# Binding the helical face of allograft inflammatory factor 1

This site on allograft inflammatory factor 1 posed a problem of mixed chemistry. A binder had to cover a hydrophobic stripe of leucine, methionine and phenylalanine along one helix, while accommodating the charged side chains and loop backbone around it. All structures and outcomes here are computed predictions, plausible but never checked by experiment.

Target sequence: MDHNAQGGKAYGLLKSQQEERLLSINETYLSDPKHAEEEDLSSKLEMFKKKYMEFDLNDQGEIDLMGLKQMLEKLGLAKTHLELKKMMSEVVGDTSKETISYNDFLNMMLGKKNAILKLILMFEGMGKEQEKKDVAPPSRKTFADLP

Starting binder: PPELSPEEEAENERKNEELNRVAARMYNILERMQRIHRRIRSPELKRRYWRLMMRVRRILIIALVRLMIRLGIPAGPLLRRMYRQALREARAAQ

Modelled complex:
Amino acid sequence: MDHNAQGGKAYGLLKSQQEERLLSINETYLSDPKHAEEEDLSSKLEMFKKKYMEFDLNDQGEIDLMGLKQMLEKLGLAKTHLELKKMMSEVVGDTSKETISYNDFLNMMLGKKNAILKLILMFEGMGKEQEKKDVAPPSRKTFADLP
Amino acid sequence: PPELSPEEEAENERKNEELNRVAARMYNILERMQRIHRRIRSPELKRRYWRLMMRVRRILIIALVRLMIRLGIPAGPLLRRMYRQALREARAAQ
């Protein structure tokens, strides 16, 4: 955010509004007894918020099929169009819903499914943290800081 | 794409389930190590533990990709890149 090369005032306001909505959702998870036994939940939710905002979000602030495809391709999890549709359906349920909300994303990340994705994100985060140690002092937390 | 028989689809599901079970165990190992690392107060011990974590990560990357190959599940470009780097580091550590 501090090194904003992407935009003017209108874009920054949109991202600020999106982040406020995600923070509100994080608060509901922190208050929910179902998640009381999750260790370091506050830290996890903060990192999941940052990861969710790295996706290419649509006008509603949610991940559509294209946004999911692009992120998975960056992470090296190449999926066919059919596999992507199946993954999205399993995440959001068997409804006409065409996007992944932040609630859907959190339920996926806190659940046991998609362990491969979670593991590769962990590997990437640790690698990025190591690169920062080799080149420059860290200025931000990475996935290596996730529990 | 050709339609899979019910038997072929069931076999693919078993392979994906096996991969996910193994990945979950690997994730839990590193997650627990991250918790321990955060609690270490000694800077020297913390650096030593981080190096141990990176060795474990290297081992797990290699094991994961080898399992994926055995199961016939393709790895994408990022995971393949991490695998090649892990192999180079393992040879250098001998």
């Amino acid at each position: 955010m501090d090194h904003n090369a992407q935009g003017g005032k209108a874009y920054g306001l949109l991202k600020s509004q999106q982040e406020e909505r995600l923070l509100s959702i994080n608060e509901t998870y922190l208050s929910d007894p179902k998640h009381a036994e999750e260790e370091d939940l506050s830290s996890k939710l903060e990192m999941f918020k940052k990861k969710y905002m790295e996706f290419d979000l649509n006008d509603q602030g949610e991940i559509d099929l294209m946004g999911l495809k692009q992120m998975l391709e960056k992470l090296g999890l190449a999926k066919t169009h059919l596999e992507l549709k199946k993954m999205m359906s399993e995440v959001v349920g068997d409804t006409s819903k065409e996007t992944i909300s932040y609630n859907d994303f959190l339920n996926m990340m806190l659940g046991k499914k998609n362990a491969i994705l979670k593991l590769i994100l962990m590997f990437e985060g640790m690698g990025k943290e190591q690169e920062k140690k080799d080149v420059a002092p860290p200025s931000r937390k990475t996935f290596a800081d996730l529990p | 794409p050709p339609e899979l028989s019910p038997e072929e689809e069931a076999e693919n599901e078993r392979k994906n389930e096996e991969l996910n079970r193994v990945a979950a165990r690997m994730y839990n190992i590193l997650e627990r190590m991250q918790r321990i690392h955060r609690r270490i107060r000694s800077p020297e011990l913390k650096r030593r533990y981080w190096r141990l974590m990176m060795r474990v990560r290297r081992i797990l990357i290699i094991a994961l990709v080898r399992l994926m190959i055995r199961l016939g599940i393709p790895a994408g470009p990022l995971l393949r890149r991490m695998y090649r780097q892990a192999l180079r580091e393992a040879r250098a550590a001998q």

The binder was a 94-residue miniprotein with three helices. Helices 1 and 2 lay against the target helix running from A115 to K133, and the start of helix 3 sat near the target's L75 and G76. Each variant was made from the best design up to that point, the working design, and compared with it. Mutations always refer to the binder.

## The target helix and its flanks

N20E+L78H outperformed the starting design in silico. On helix 1, N20 had hydrogen-bonded to the backbone of target A115; glutamate also reached the backbone of N114 and rested against target residues 114 to 116. A helix begins there, and a carboxylate is well suited to the free amides at such a spot. On helix 3, histidine kept the leucine's contact with target L75 and traded E124 for K74. Either mutation could have supplied the gain, and both were carried forward.

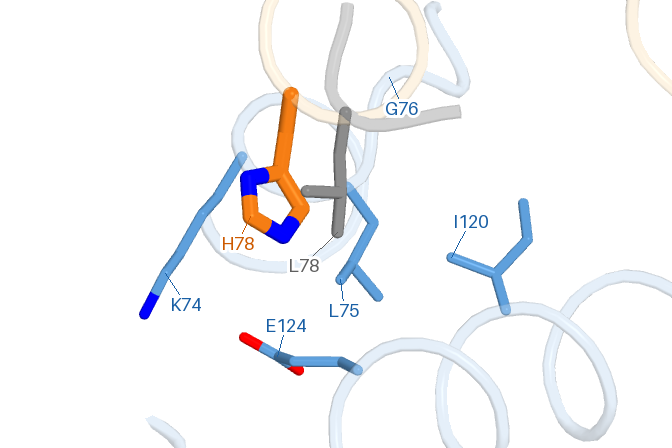
L78H near target K74, L75 and E124, with the old side chain in gray, the new one in orange and target residues in blue. Each close-up shows one of several predicted models, with close polar atoms joined by dashes; a bond that most other predictions lack is treated as absent in the text.

E20W+Y27M was inferior by the score. Tryptophan still touched target N114 and A115 but made none of the glutamate's hydrogen bonds. Further along helix 1, methionine kept the tyrosine's contacts with target K118 and L119 but exchanged M122 for A115, and the binder's E31 switched its salt bridge from target K44 to K118. Both the lost hydrogen bonds and the lost ring were plausible causes.

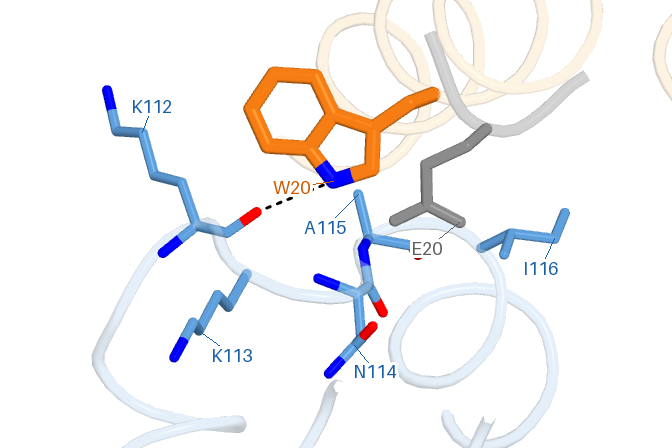
E20W beside target N114, A115 and I116.

With I61W, the modelled interaction got stronger. This helix 2 position touched target F123 before and after, so the broader aromatic surface may simply have covered the phenylalanine better. Elsewhere, binder L79 gained target L77, while binder Q34, W50 and H78 each gave up a contact. W61 joined the working design.

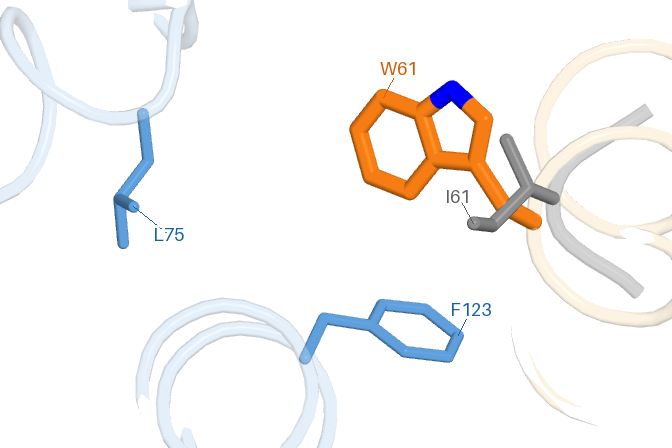
I61W with target F123 and L75.

R47K+Q85M left the score about where it was. Neither position, on helices 2 and 3 respectively, had a steady target contact before or after, and binder W50 lost its packing against target E129 at no evident cost. The pair was not kept.

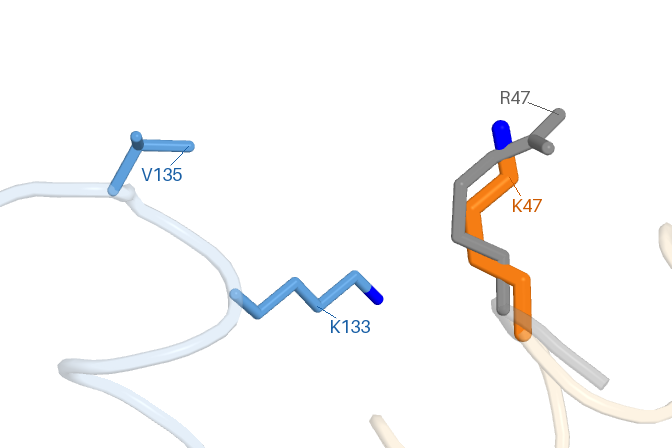
R47K with target K133 and V135.

## Helices 1 and 2 along the hydrophobic stripe

E20R+A23R was expected to hurt badly. The model could no longer place the binder with confidence, so there were no new contacts to read. E20 had hydrogen-bonded to the target backbone, and A23 had fitted against target A115 and I116. Arginine reversed the charge at the first position and probably overfilled the second.

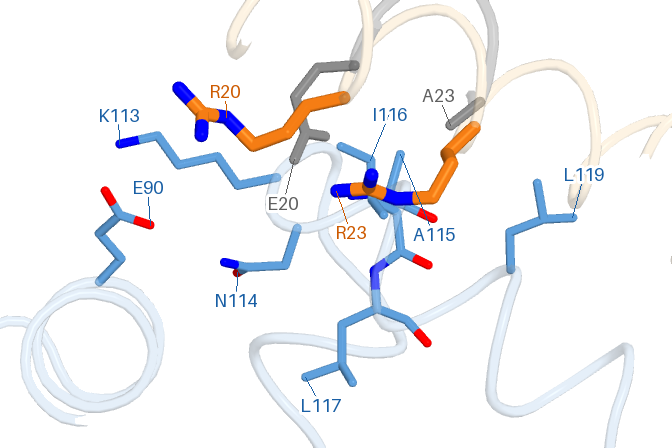
E20R+A23R laid onto the earlier design's pose, near target N114, A115, I116 and L119.

R57F+L79S underperformed in silico. On helix 2, R57 had done two jobs, lying against target F123 and M126 while hydrogen-bonding to the F123 backbone. Phenylalanine could do only the first. Serine at 79, on helix 3, lost the leucine's contact with target L77. The pose also shifted, pulling binder L30 off target F123 and M126 and binder E20 off I116, so the cost may have been spread across the interface.

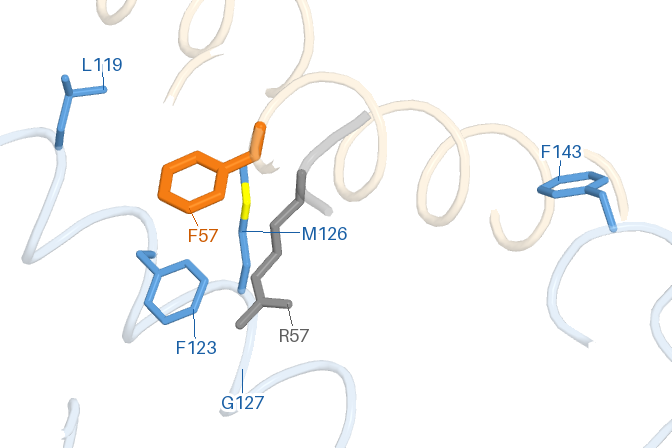
R57F beside target F123, M126 and G127.

For Y27E+R47M, the modelled interaction was far weaker, and no reliable arrangement of the complex emerged. Y27 had covered target K118, L119 and M122, a largely nonpolar surface on which a carboxylate would be costly to bury. Since R47 had no steady target contact, the tyrosine was the likelier loss.

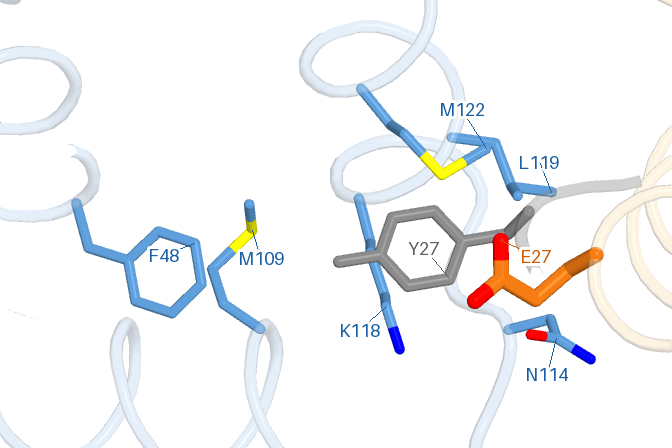
Y27E facing target K118, L119 and M122.

Y27M+M54F was also far inferior by the score, with the binder's position left uncertain. Methionine again removed the ring at 27, while on helix 2 a rigid phenylalanine replaced the flexible M54 that had lain against target M126 and Q130. Y27M had still docked when paired with E20W, which hinted that M54F added trouble of its own.

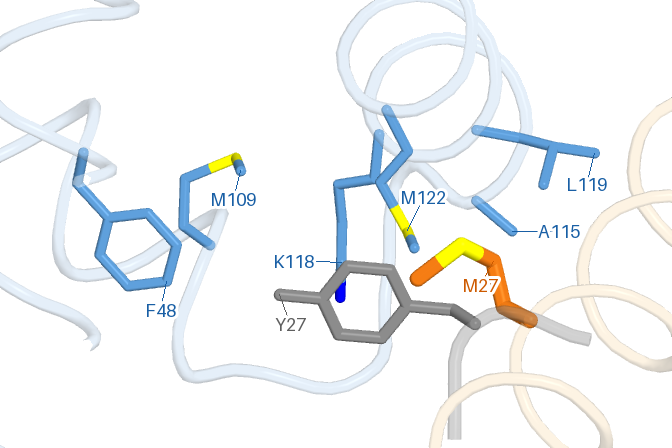
Y27M with target A115, K118, L119 and M122.

E31A+R57L underperformed by a wide margin in silico. On helix 1, alanine gave up the salt bridge from E31 to target K44 and only grazed M122, which the glutamate had rested on. Leucine at 57 stayed against target F123 and M126 but, like phenylalanine, could not hydrogen-bond to the backbone. Binder L79 also lost target L77. Retaining nonpolar contact at 57 apparently did not make up for removing the polar links.

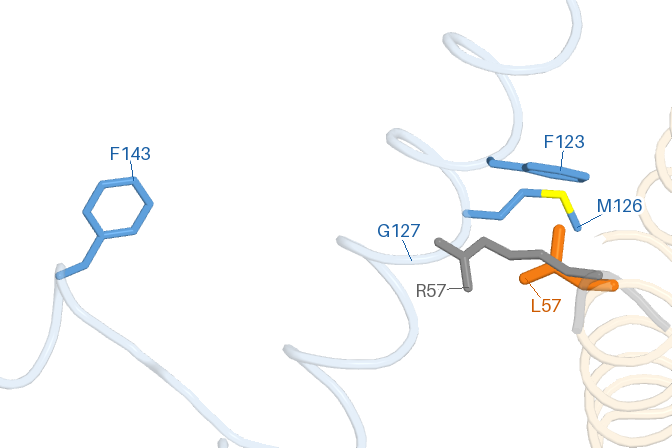
R57L next to target F123 and M126.

## The end of helix 2 and the following loop

L64F+G76L was expected to help. On helix 2, L64 had touched only target L119, whereas phenylalanine spanned L119 and F123. In the binder's loop, glycine had no steady contact by this stage, and leucine reached target L77 and A78. Binder A23 also gained target L119, and binder M54 gained E129. Both mutations added nonpolar surface, a likely reason for the improvement, and they entered the working design together.

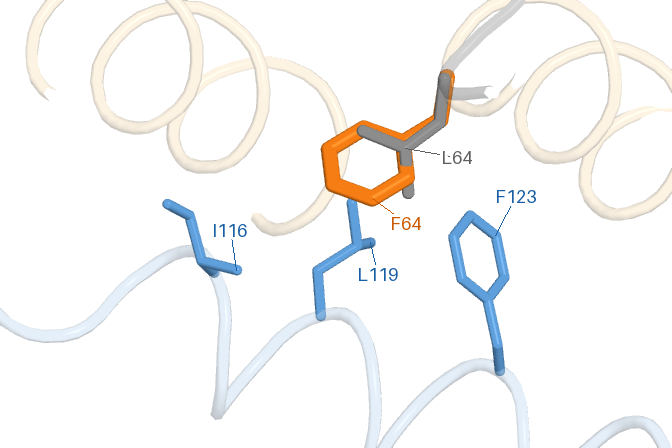
L64F with target I116, L119 and F123.

P74R+A75L proved superior by the score. Neither of these binder loop positions had been in steady contact with the target. Arginine now lay against target A78, while leucine just brushed target G76 and L77. Binder H78 gained a hydrogen bond to the backbone of target E73, although binder M82 lost target L75. Replacing the proline may have let the loop settle closer, but the two effects were not separated. Both mutations were retained.

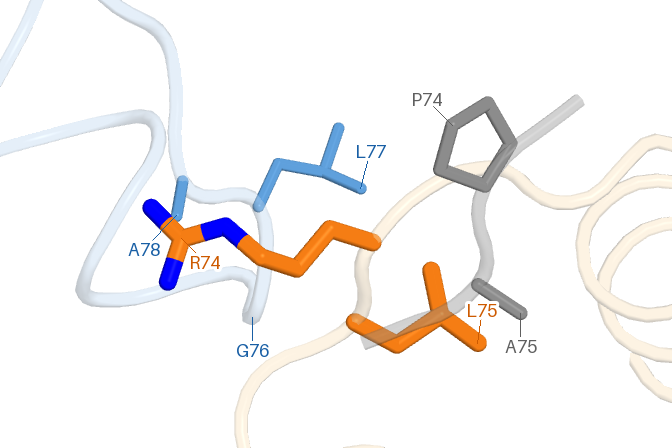
P74R+A75L alongside target G76, L77 and A78.

L76E made the modelled interaction weaker. The binder's leucine had by now been lying against target E73, G76, L77 and A78, with a backbone-to-backbone hydrogen bond to G76. Glutamate lost that bond and the E73 contact. Binder H78 also lost its bond to E73, and binder R38 its packing against target D40. A negative charge near the target's own glutamate probably unsettled the loop.

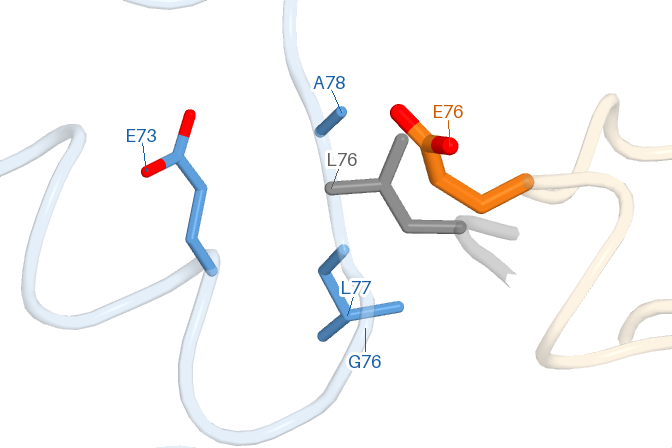
L76E among target E73, G76, L77 and A78.

## The core of the interface and its rim

E20L+L60F was expected to hurt greatly, and the model found no convincing way to dock it. E20 had been hydrogen-bonding to the backbone of target N114, A115 and I116, which a leucine side chain cannot do. On helix 2, L60 had touched target F123, and a ring there may have crowded the binder's W61 and F64.

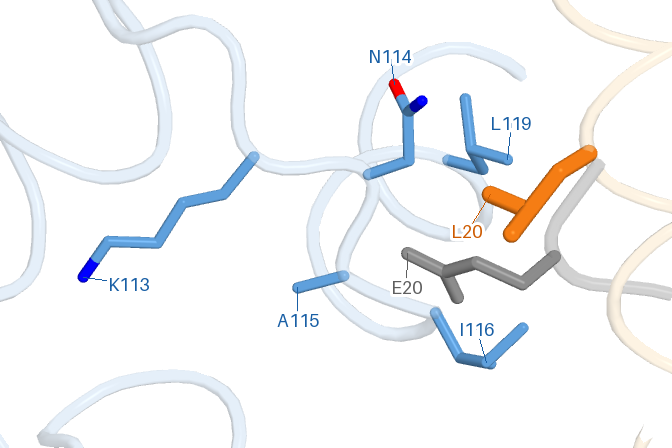
E20L near target N114, A115 and I116.

A23V alone was far inferior by the score. Valine touched the same target residues as alanine, A115, I116 and L119, and binder F64 even gained I120. However, the neighbouring binder E20 lost its hydrogen bonds to target N114 and I116 and its packing against A115. Two extra methyl groups seemed enough to wedge this end of the interface apart, consistent with the earlier result for the variant carrying A23R.

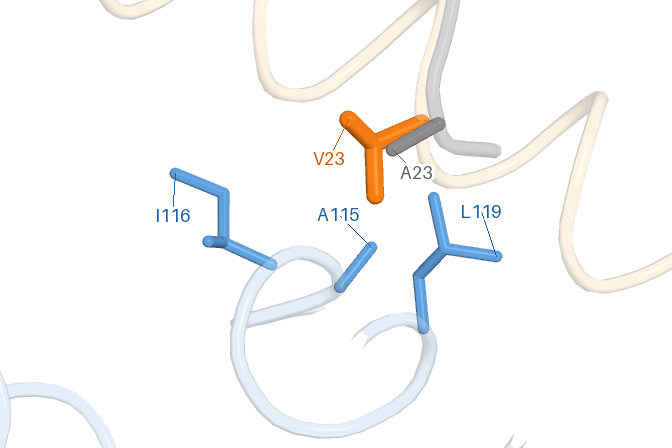
A23V against target A115, I116 and L119.

W61Y+L79N underperformed in silico. Tyrosine still met target F123, and asparagine still met target G76, as L79 now did. The visible losses were indirect: binder M54 left target E129, and binder L76 lost both target E73 and its backbone bond to G76. A smaller ring or a more polar start to helix 3 could have been responsible; the contacts did not say which.

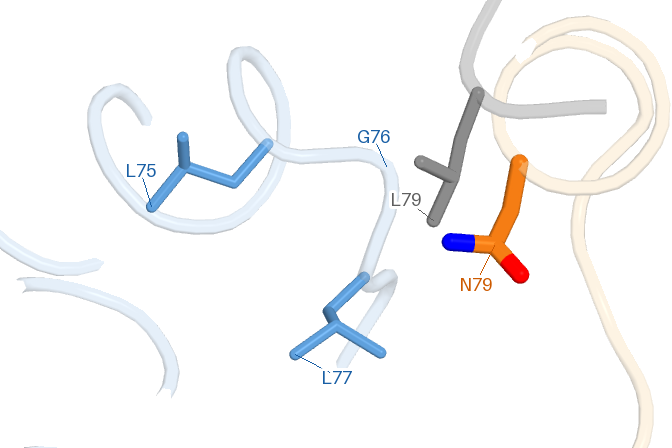
L79N beside target L75, G76 and L77.

L30A+R35K, both on helix 1, gave a weaker modelled interaction. L30 had touched target M122, F123 and M126, but alanine reached only M122. Lysine preserved the arginine's salt bridge to target E39, though not its packing there. Helix 2 contacts rearranged, with binder R58 and W61 gaining target M126 as M53 and M54 lost it. A gap left by the leucine seemed the likelier cause.

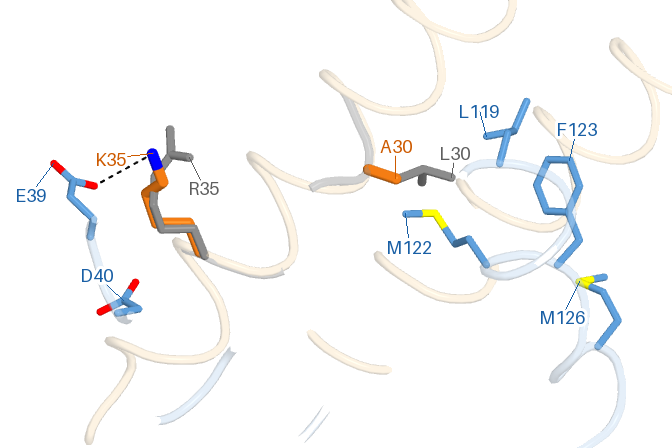
L30A+R35K with target E39, M122, F123 and M126.

F64Y+L76M performed about as well as the working design in silico. Tyrosine spanned target L119 and F123 just as phenylalanine had. Methionine reproduced the leucine's loop contacts, including the backbone bond to target G76. Similar side chains appeared acceptable at both positions, but the working design stayed as it was.

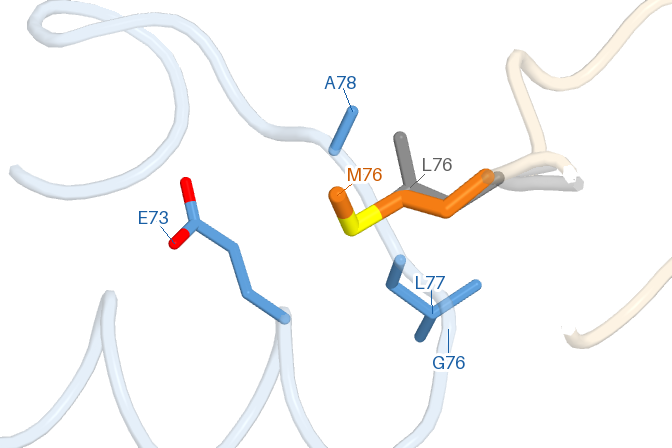
L76M with target E73, G76, L77 and A78.

Y27N+R88Y was far inferior by the score and yielded no trustworthy model of the complex. R88, on helix 3, had no steady target contact, so suspicion fell on position 27. A short, polar asparagine was unlikely to cover target K118, L119 and M122 as the tyrosine had.

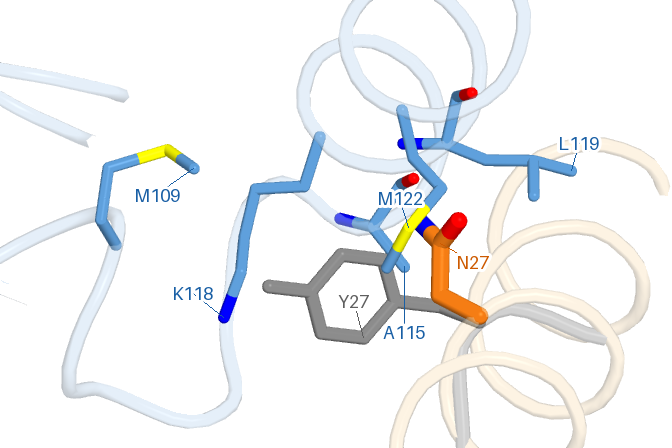
Y27N laid onto the earlier design's pose, near target K118, L119 and M122.

## What the target wants from a binder

The best design overall carried N20E+I61W+L64F+P74R+A75L+G76L+L78H and was far superior to the start by the score, with a confidently predicted interface.

Final binder: PPELSPEEEAENERKNEELERVAARMYNILERMQRIHRRIRSPELKRRYWRLMMRVRRILWIAFVRLMIRLGIRLLPHLRRMYRQALREARAAQ

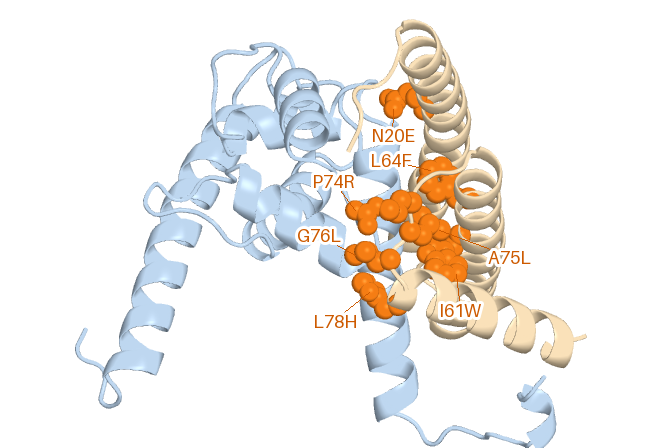
The final complex, with the target in pale blue, the binder in pale orange and the side chains that differ from the start as orange spheres.

The predictions favored broad nonpolar coverage of target L119, M122, F123 and M126. The binder supplied it with Y27, L30, M54 and L60, tryptophan at 61, and phenylalanine or tyrosine at 64. Every variant that replaced Y27 fared worse, although each carried a second mutation.

Around that core, the predictions favored polar links: binder E20 to the target backbone at residues 114 to 116, and binder R57 to the backbone of F123. Binder E31 paired with target K44, and binder R35, R38 and R39 with the acidic E39 and D40, though these salt bridges were never tested alone. Against the target's E73 to A78 segment, the preferred arrangement was leucine or methionine at binder position 76, supported by R74, H78 and L79.

The clearest things to avoid, each shown by a single mutation, were extra bulk at binder position 23, where even valine was too much, and a negative charge at 76. Paired mutations also argued against removing the ring at 27, shrinking L30, or exchanging the hydrogen-bonding side chains at 20 and 57 for hydrophobic ones.